The target, a DUF3568 family protein from an Armatimonadota bacterium, poses a problem of mixed chemistry. Its site combines a largely polar helical face with exposed hydrophobic side chains and glycine-containing loops that offer little but backbone. A binder has to cover the greasy parts without stranding the polar groups it buries beside them. All structures and outcomes here are model predictions, and none has been measured.

Target sequence: MKWTGWLAVTTVTILLLSGTGHAADVYCGSMRCFEVKIAAGGHSAQARADRAMNVLNQYLGGKTGKFTLRTKRSHVEVLLNGDLLVTVTTADVRAAQSQSTRALAGSWRAALSRAFEATKAQK

Starting nanobody (VHH): EVQLVESGGGQVETGGSLRLSCQASGSLSSYILMAWFRQRPGKEREFVATILLRNGSTTYGSSVKGRFTISRDNAKSTVYLQMNSLKPEDTAVYYCYAANFFGESWGQGTQVTVSS

Structure prediction before any mutation:
Amino acid sequence: MKWTGWLAVTTVTILLLSGTGHAADVYCGSMRCFEVKIAAGGHSAQARADRAMNVLNQYLGGKTGKFTLRTKRSHVEVLLNGDLLVTVTTADVRAAQSQSTRALAGSWRAALSRAFEATKAQK
Amino acid sequence: EVQLVESGGGQVETGGSLRLSCQASGSLSSYILMAWFRQRPGKEREFVATILLRNGSTTYGSSVKGRFTISRDNAKSTVYLQMNSLKPEDTAVYYCYAANFFGESWGQGTQVTVSS
């Protein structure tokens, strides 16, 4: 068996590891909030978006939600009532061409807050 | 405009089962999510279950996990809530919720009553 078989397997692995999975939008109800552009922390962009939406969706019935940031050394966490929605990494910053993890997380938090309040106002 | 038609509510004894249905206008593939919420007497509306329509990912409230199952039938544009091992505490008005890229809607609610 030659290396050609390994190259085929490596190619598939590279696609999964490179985060060539497509960017994924995060929605609060019908309102688009932000885009997760790349994989991070061992999870695809879509898996990260789905996790965020699964937490958000629990609050659609009018439960009060407060979005906060928790700053760590190399990343910033976006929280809803203390529950982790999404982690903003330096890879996210590069993909979004943002200035810093805090700047990007702040923009995601602001979009979430705006969409969440708009969704709650609908009866 | 999202339009929802709920059915399947009623009265059942403790330990029994019911299946709620929520038929949505248009194709389910056009929706971001559908969900069930409930309002128990004297309580605020609370989360029961959601399904993300893109991939079928589901999430459940802690009080119903393991007993209730949300599912879909794309051909009928319908989402279901299968409720097993029902308890008196499950007595509530159950509301269907749906959102697509253009708007969202709540169903009118269907009563579920679980007798002792």

Numbering is sequential along each chain, with no antibody scheme, and residues belong to the binder unless labelled as the target's. At the outset, CDR2 lies along the target's helix near D50 and N54, CDR3 meets target Y27, G29 and S30, and framework aromatics cover target Q58, L60 and G61. Each mutant is compared with the parent sequence, the best design so far.

## Positions 50, 99 and 101

The first mutant combines T to Q at position 50, A to Y at 99 and F to W at 101, and it underperforms badly in silico. It cannot be placed reliably on the target. All the side chains grow, so crowding is plausible, particularly where A99 sits against target G29 and S30.

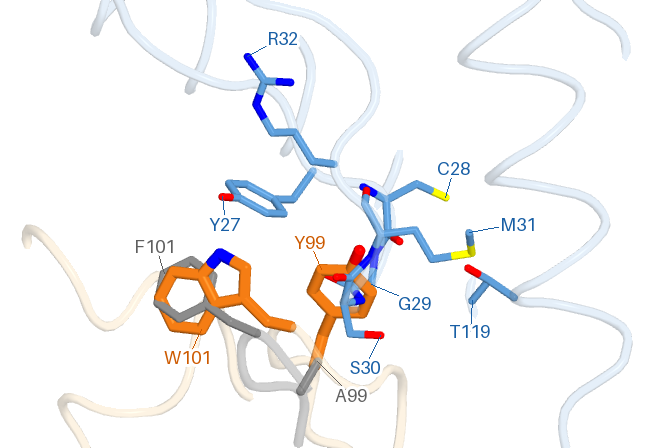
A to Y at 99 and F to W at 101, overlaid on the parent's pose near target Y27, G29 and S30, with old side chains gray, new ones orange and target residues blue. These views use one predicted model apiece and draw its polar contacts as dashes; some don't hold up in repeat predictions, and the text doesn't count them.

## Positions 54, 55 and 101

R to S at position 54, N to S at 55 and F to G at 101 give a predicted gain. S55 preserves the hydrogen bond to target D50. The R54 salt bridge to that aspartate goes, along with close packing against target Q46 and Y27, so the contacts do not explain the improvement. This becomes the parent sequence.

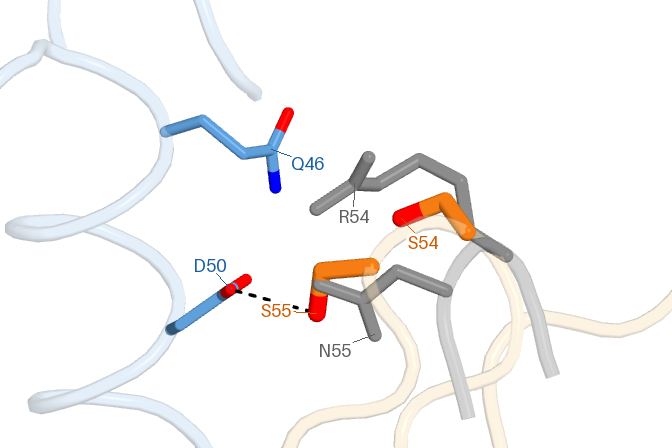
R to S at 54 and N to S at 55, beside target Q46 and D50.

## Position 52

With L to F at position 52, predicted affinity is much lower. The ring rests on target D50 and M53, as leucine does, but S57 loses its hydrogen bond to target N54, and F37 and W106 leave target G61. The extra bulk in CDR2 may shift the whole nanobody.

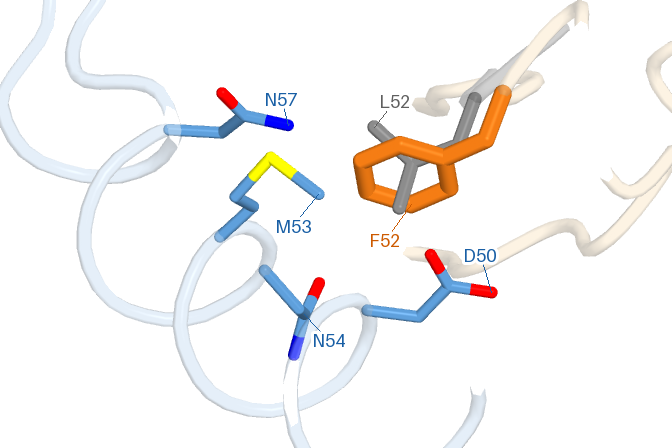
L to F at 52, with target D50, M53 and N54.

## Position 97

Y to H at position 97 brings a large predicted loss. The tyrosine, at the base of CDR3, lies against target L60, whereas the mutant has no dependable docked structure. A smaller, more polar ring is probably a poor cover for that leucine.

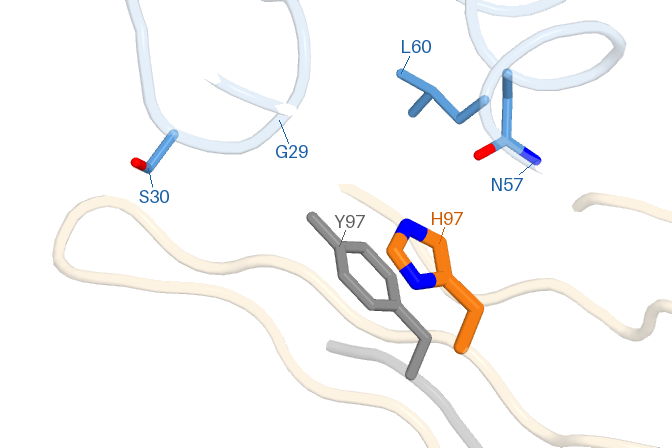
Y to H at 97, near target L60.

## Position 52 again

L to N at position 52 is expected to hurt severely, and the binding mode becomes uncertain. Asparagine is close to leucine in size, which suggests that the trouble is putting a polar amide against target M53.

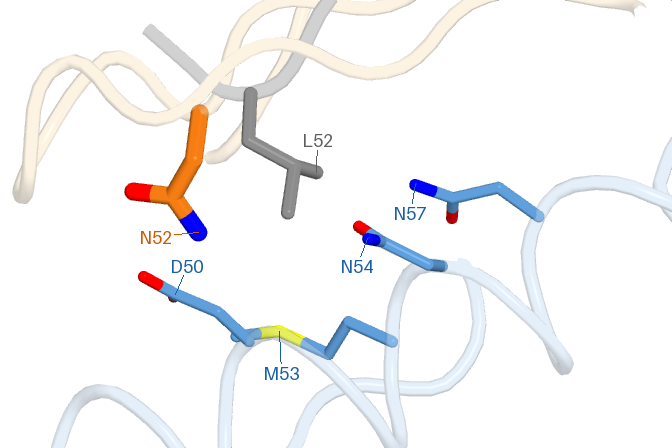
L to N at 52, facing target D50 and M53.

## Positions 54, 99 and 101

S to A at position 54, A to Q at 99 and G to R at 101 together underperform by a wide margin in silico. Q99 gains a hydrogen bond to the backbone of target G29 but gives up packing with target S30. A54 makes no lasting contact, R101 only skims the surface, and W106 leaves target G61. A new hydrogen bond does not guarantee a better design.

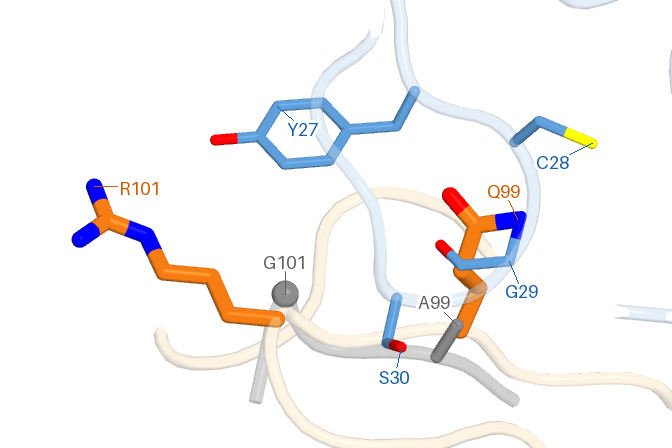
A to Q at 99 and G to R at 101, by target Y27, G29 and S30.

## Positions 52, 55 and 57

Predicted affinity falls steeply with L to K at position 52, S to P at 55 and S to L at 57. No trustworthy complex emerges. The substitutions put a charge where leucine meets target M53 and remove the hydroxyls that bond to target D50 and N54; any of these could be responsible.

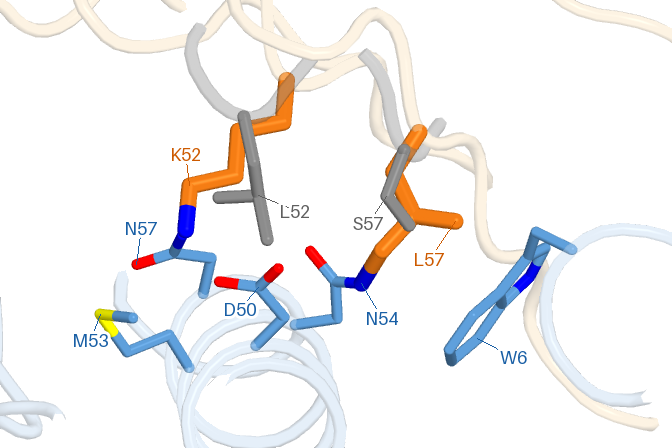
L to K at 52 and S to L at 57, along target D50, M53 and N54.

## Positions 50, 102 and 104

T to Y at position 50, F to Y at 102 and E to Q at 104 produce a predicted loss. Where threonine hardly reaches the helix, Y50 lies across target M53, N54 and N57 and hydrogen-bonds to the last. Y102 and Q104 remain peripheral. The interface looks richer, so the contacts leave this result unexplained.

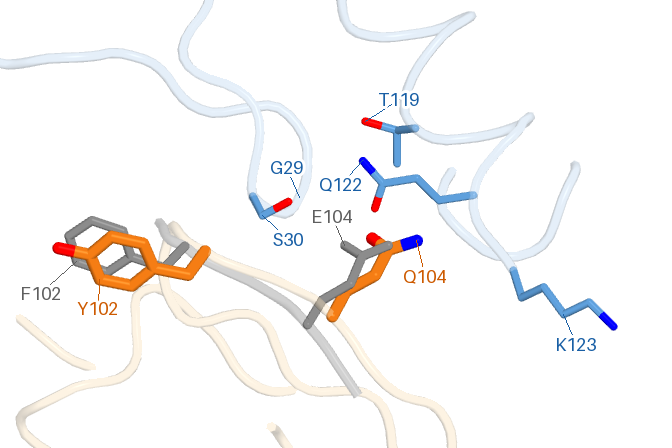
E to Q at 104 and F to Y at 102, near target S30, T119 and Q122.

## Position 104

E to F at position 104 outperforms the parent sequence in silico. The glutamate only grazes target G29, S30 and Q122, while the ring settles against target Q122, although W106 loses target G61. Phenylalanine probably buries more surface here, without the cost of desolvating a charge. The substitution is carried forward.

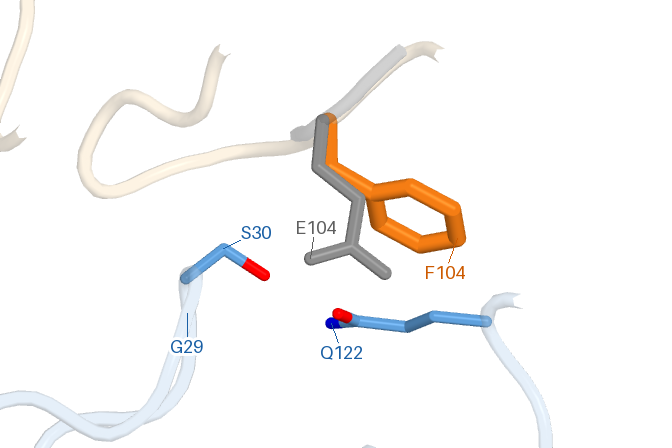
E to F at 104, with target G29, S30 and Q122.

## Position 52 alongside F104

On the new parent sequence, L to F at position 52 is expected to hurt. The ring extends its reach to target N54, I32 meets target M53, and framework E44 and R45 engage target G62 and G61. In exchange, L33 leaves target N57, A99 leaves target G29, and the hydrogen bond from S57 to target N54 breaks. Again the nanobody seems to resettle around the ring.

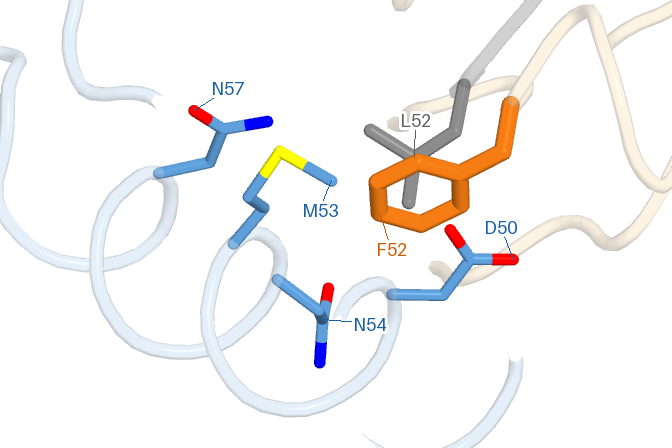
L to F at 52, beside target D50, M53 and N54.

## Positions 52, 54 and 100

A large predicted loss follows L to I at position 52, S to T at 54 and N to F at 100. The mutant finds no convincing placement. Isoleucine branches closer to the backbone than leucine and may fit target D50 and M53 poorly, but the changes at the lightly engaged 54 and 100 could also contribute.

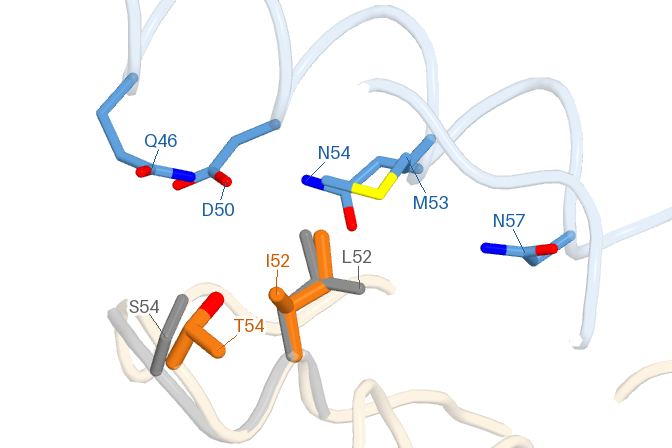
L to I at 52 and S to T at 54, overlaid on the parent's pose near target Q46, D50 and M53.

## Positions 33, 103 and 104

With L to W at position 33, G to P at 103 and F to L at 104, predicted affinity is far lower. W33 in CDR1 spreads from target N57 to G29 and L60, and T50 and the F102 backbone gain hydrogen bonds. However, Y97 loses target L60, L104 only brushes target Q122, and P103 stays marginal. The indole may be displacing a more useful contact.

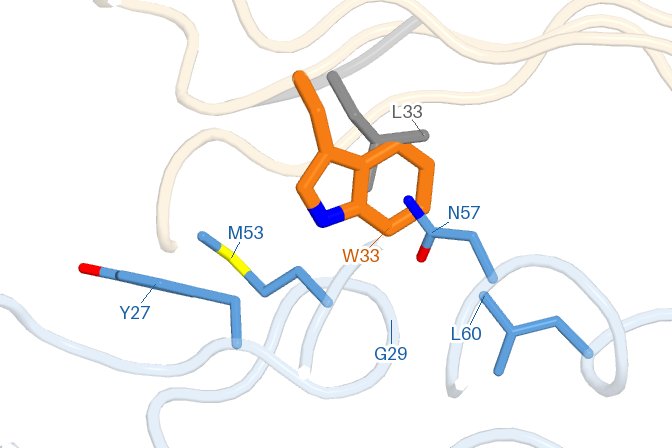
L to W at 33, among target G29, N57 and L60.

## Position 102

F to G at position 102 leaves predicted affinity essentially unchanged. Neither residue makes a persistent target contact, so the ring appears dispensable. The parent sequence keeps F102.

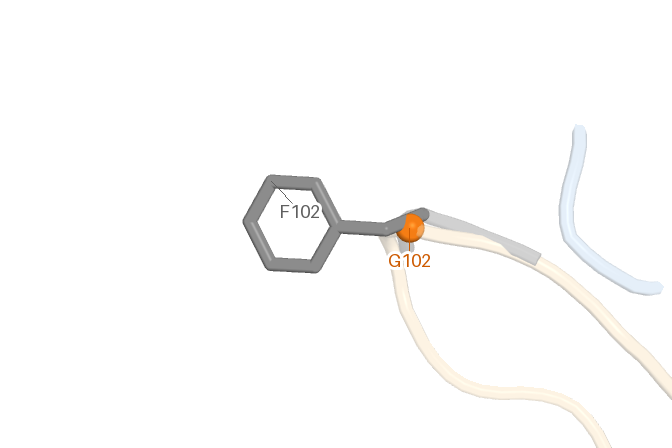
F to G at 102, with no target residue close enough to draw.

## Positions 52, 57 and 104

L to S at position 52, S to E at 57 and F to Y at 104 underperform heavily in silico, with no well-defined complex. Serine offers target M53 little hydrophobic surface, and glutamate cannot donate a hydrogen bond to target N54. The effect of the added hydroxyl near target Q122 cannot be separated from these.

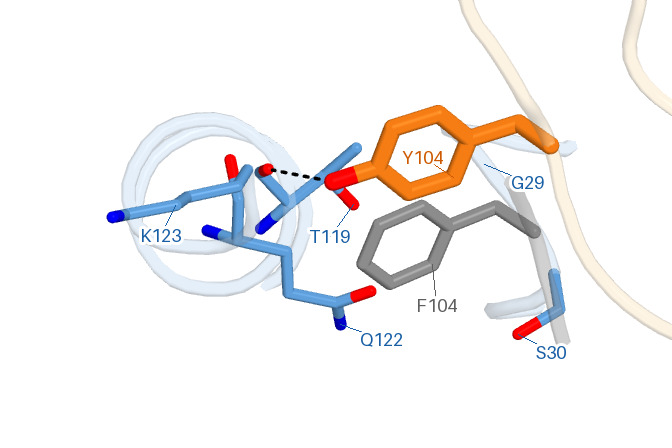
F to Y at 104, near target T119, Q122 and K123.

## Positions 52, 97 and 103

Combining L to N at position 52, Y to H at 97 and G to T at 103 is expected to hurt greatly. Docking is unreliable, as it is with either N52 or H97 alone. In this parent sequence, Y97 both covers target L60 and hydrogen-bonds to target Q122. Little can be concluded about T103.

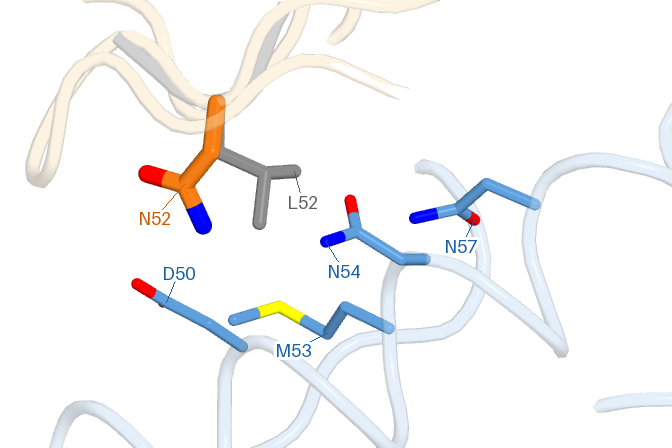
L to N at 52, overlaid on the parent's pose by target D50 and M53.

## Position 34

M to V at position 34 is about neutral in silico. This CDR1 side chain probably faces the nanobody's core, and neither version holds a target contact. W106 regains target G61 without evident benefit, and M34 stays.

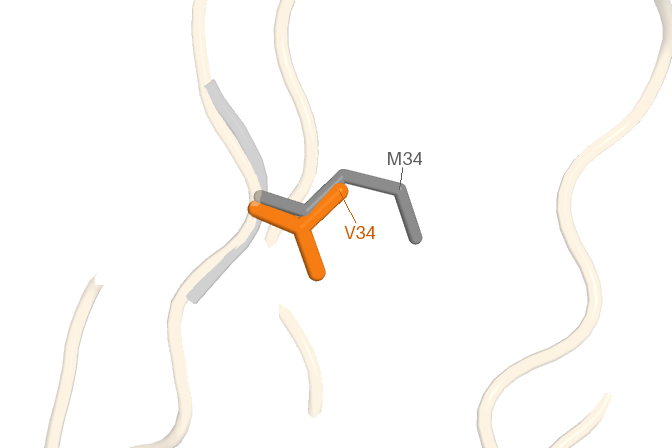
M to V at 34, with no target residue in range.

## Positions 32, 54 and 97

I to V at position 32, S to Y at 54 and Y to L at 97 add up to a large predicted loss. V32 keeps target Y27, and Y54 makes closer contact with target Q46. L97 still meets target L60 but cannot hydrogen-bond to target Q122, and A99 slips off target G29. Tyrosine may supply more than hydrophobic cover, though this mutant does not isolate it.

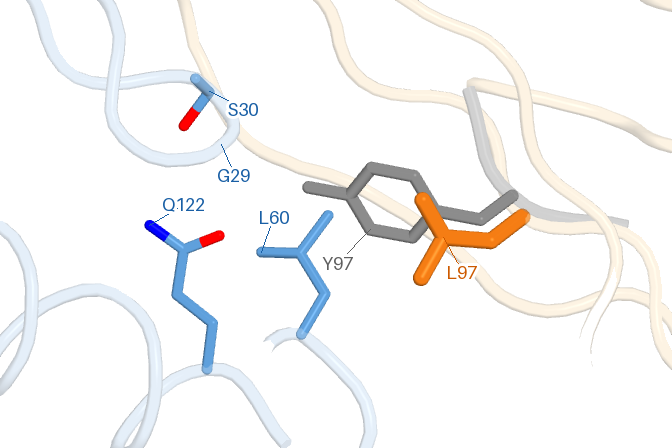
Y to L at 97, with target G29, L60 and Q122.

## Positions 52, 99 and 103

L to F at position 52, A to T at 99 and G to S at 103 raise predicted affinity. F52 again spans target D50, M53 and N54, and S57 again loses its hydrogen bond. L33 moves from target N57 to join I32 at target M53, while F37 picks up target N57. T99 now hydrogen-bonds to the backbone of target G29, and S103 only grazes target S30.

F52 alone is a predicted loss on this same parent sequence, so the CDR3 changes make the difference. T99 may secure the loop in the shifted pose, but its contribution is not separated from that of S103. All three are kept.

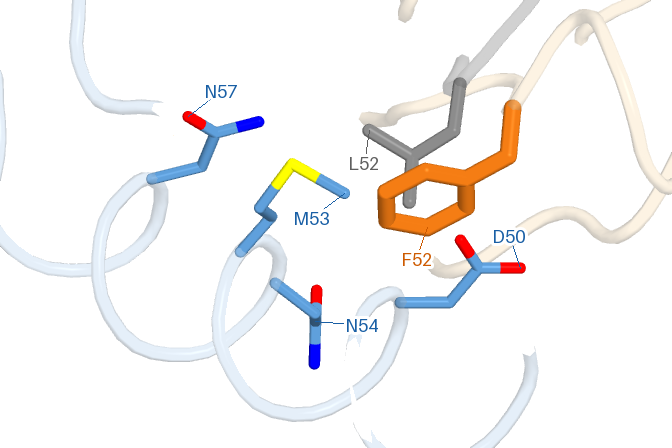
L to F at 52, against target D50, M53 and N54.

## What the site asks of a binder

That mutant is the best design overall, with a confidently modelled interface and much higher predicted affinity than the start. It carries F52, S54, S55, T99, G101, S103 and F104.

Final sequence: EVQLVESGGGQVETGGSLRLSCQASGSLSSYILMAWFRQRPGKEREFVATIFLSSGSTTYGSSVKGRFTISRDNAKSTVYLQMNSLKPEDTAVYYCYATNGFSFSWGQGTQVTVSS

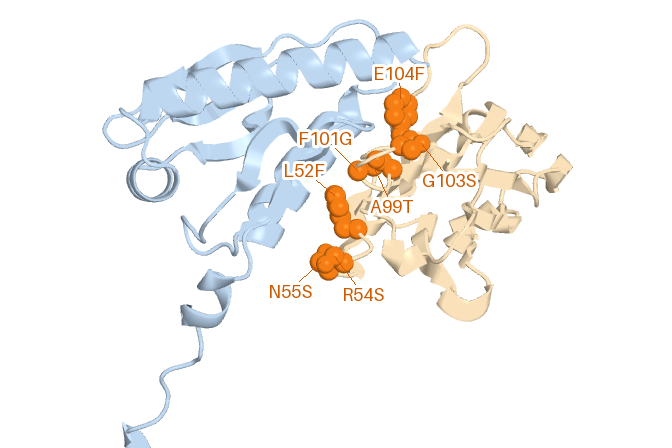
The whole final complex, target pale blue and binder pale orange, with side chains that differ from the start as orange spheres.

The predictions favor hydrophobic cover for target M53, supplied by I32, L33 and position 52. Leucine suits 52, while phenylalanine is favored only in the company of T99 and S103. Around this patch, the small hydroxyl side chains of S55, T59 and T50 hydrogen-bond to target D50, N54 and N57 respectively.

In CDR3, they favor tyrosine at 97, covering target L60 and joining T99 in bonding to the backbone of target G29. They also favor phenylalanine at 104, which ends up against target G29, S30, T119 and Q122. Framework F37, E44, R45 and F47 complete the interface along target N57 to K63.

They disfavor polar residues at 52 and histidine at 97 and, less certainly, bulky residues at 33, 50 and 99. Positions 34 and 102 tolerate the changes tried, and the salt bridge to target D50 appears dispensable. Added contacts are a poor guide here, since they often come at the expense of others across the interface.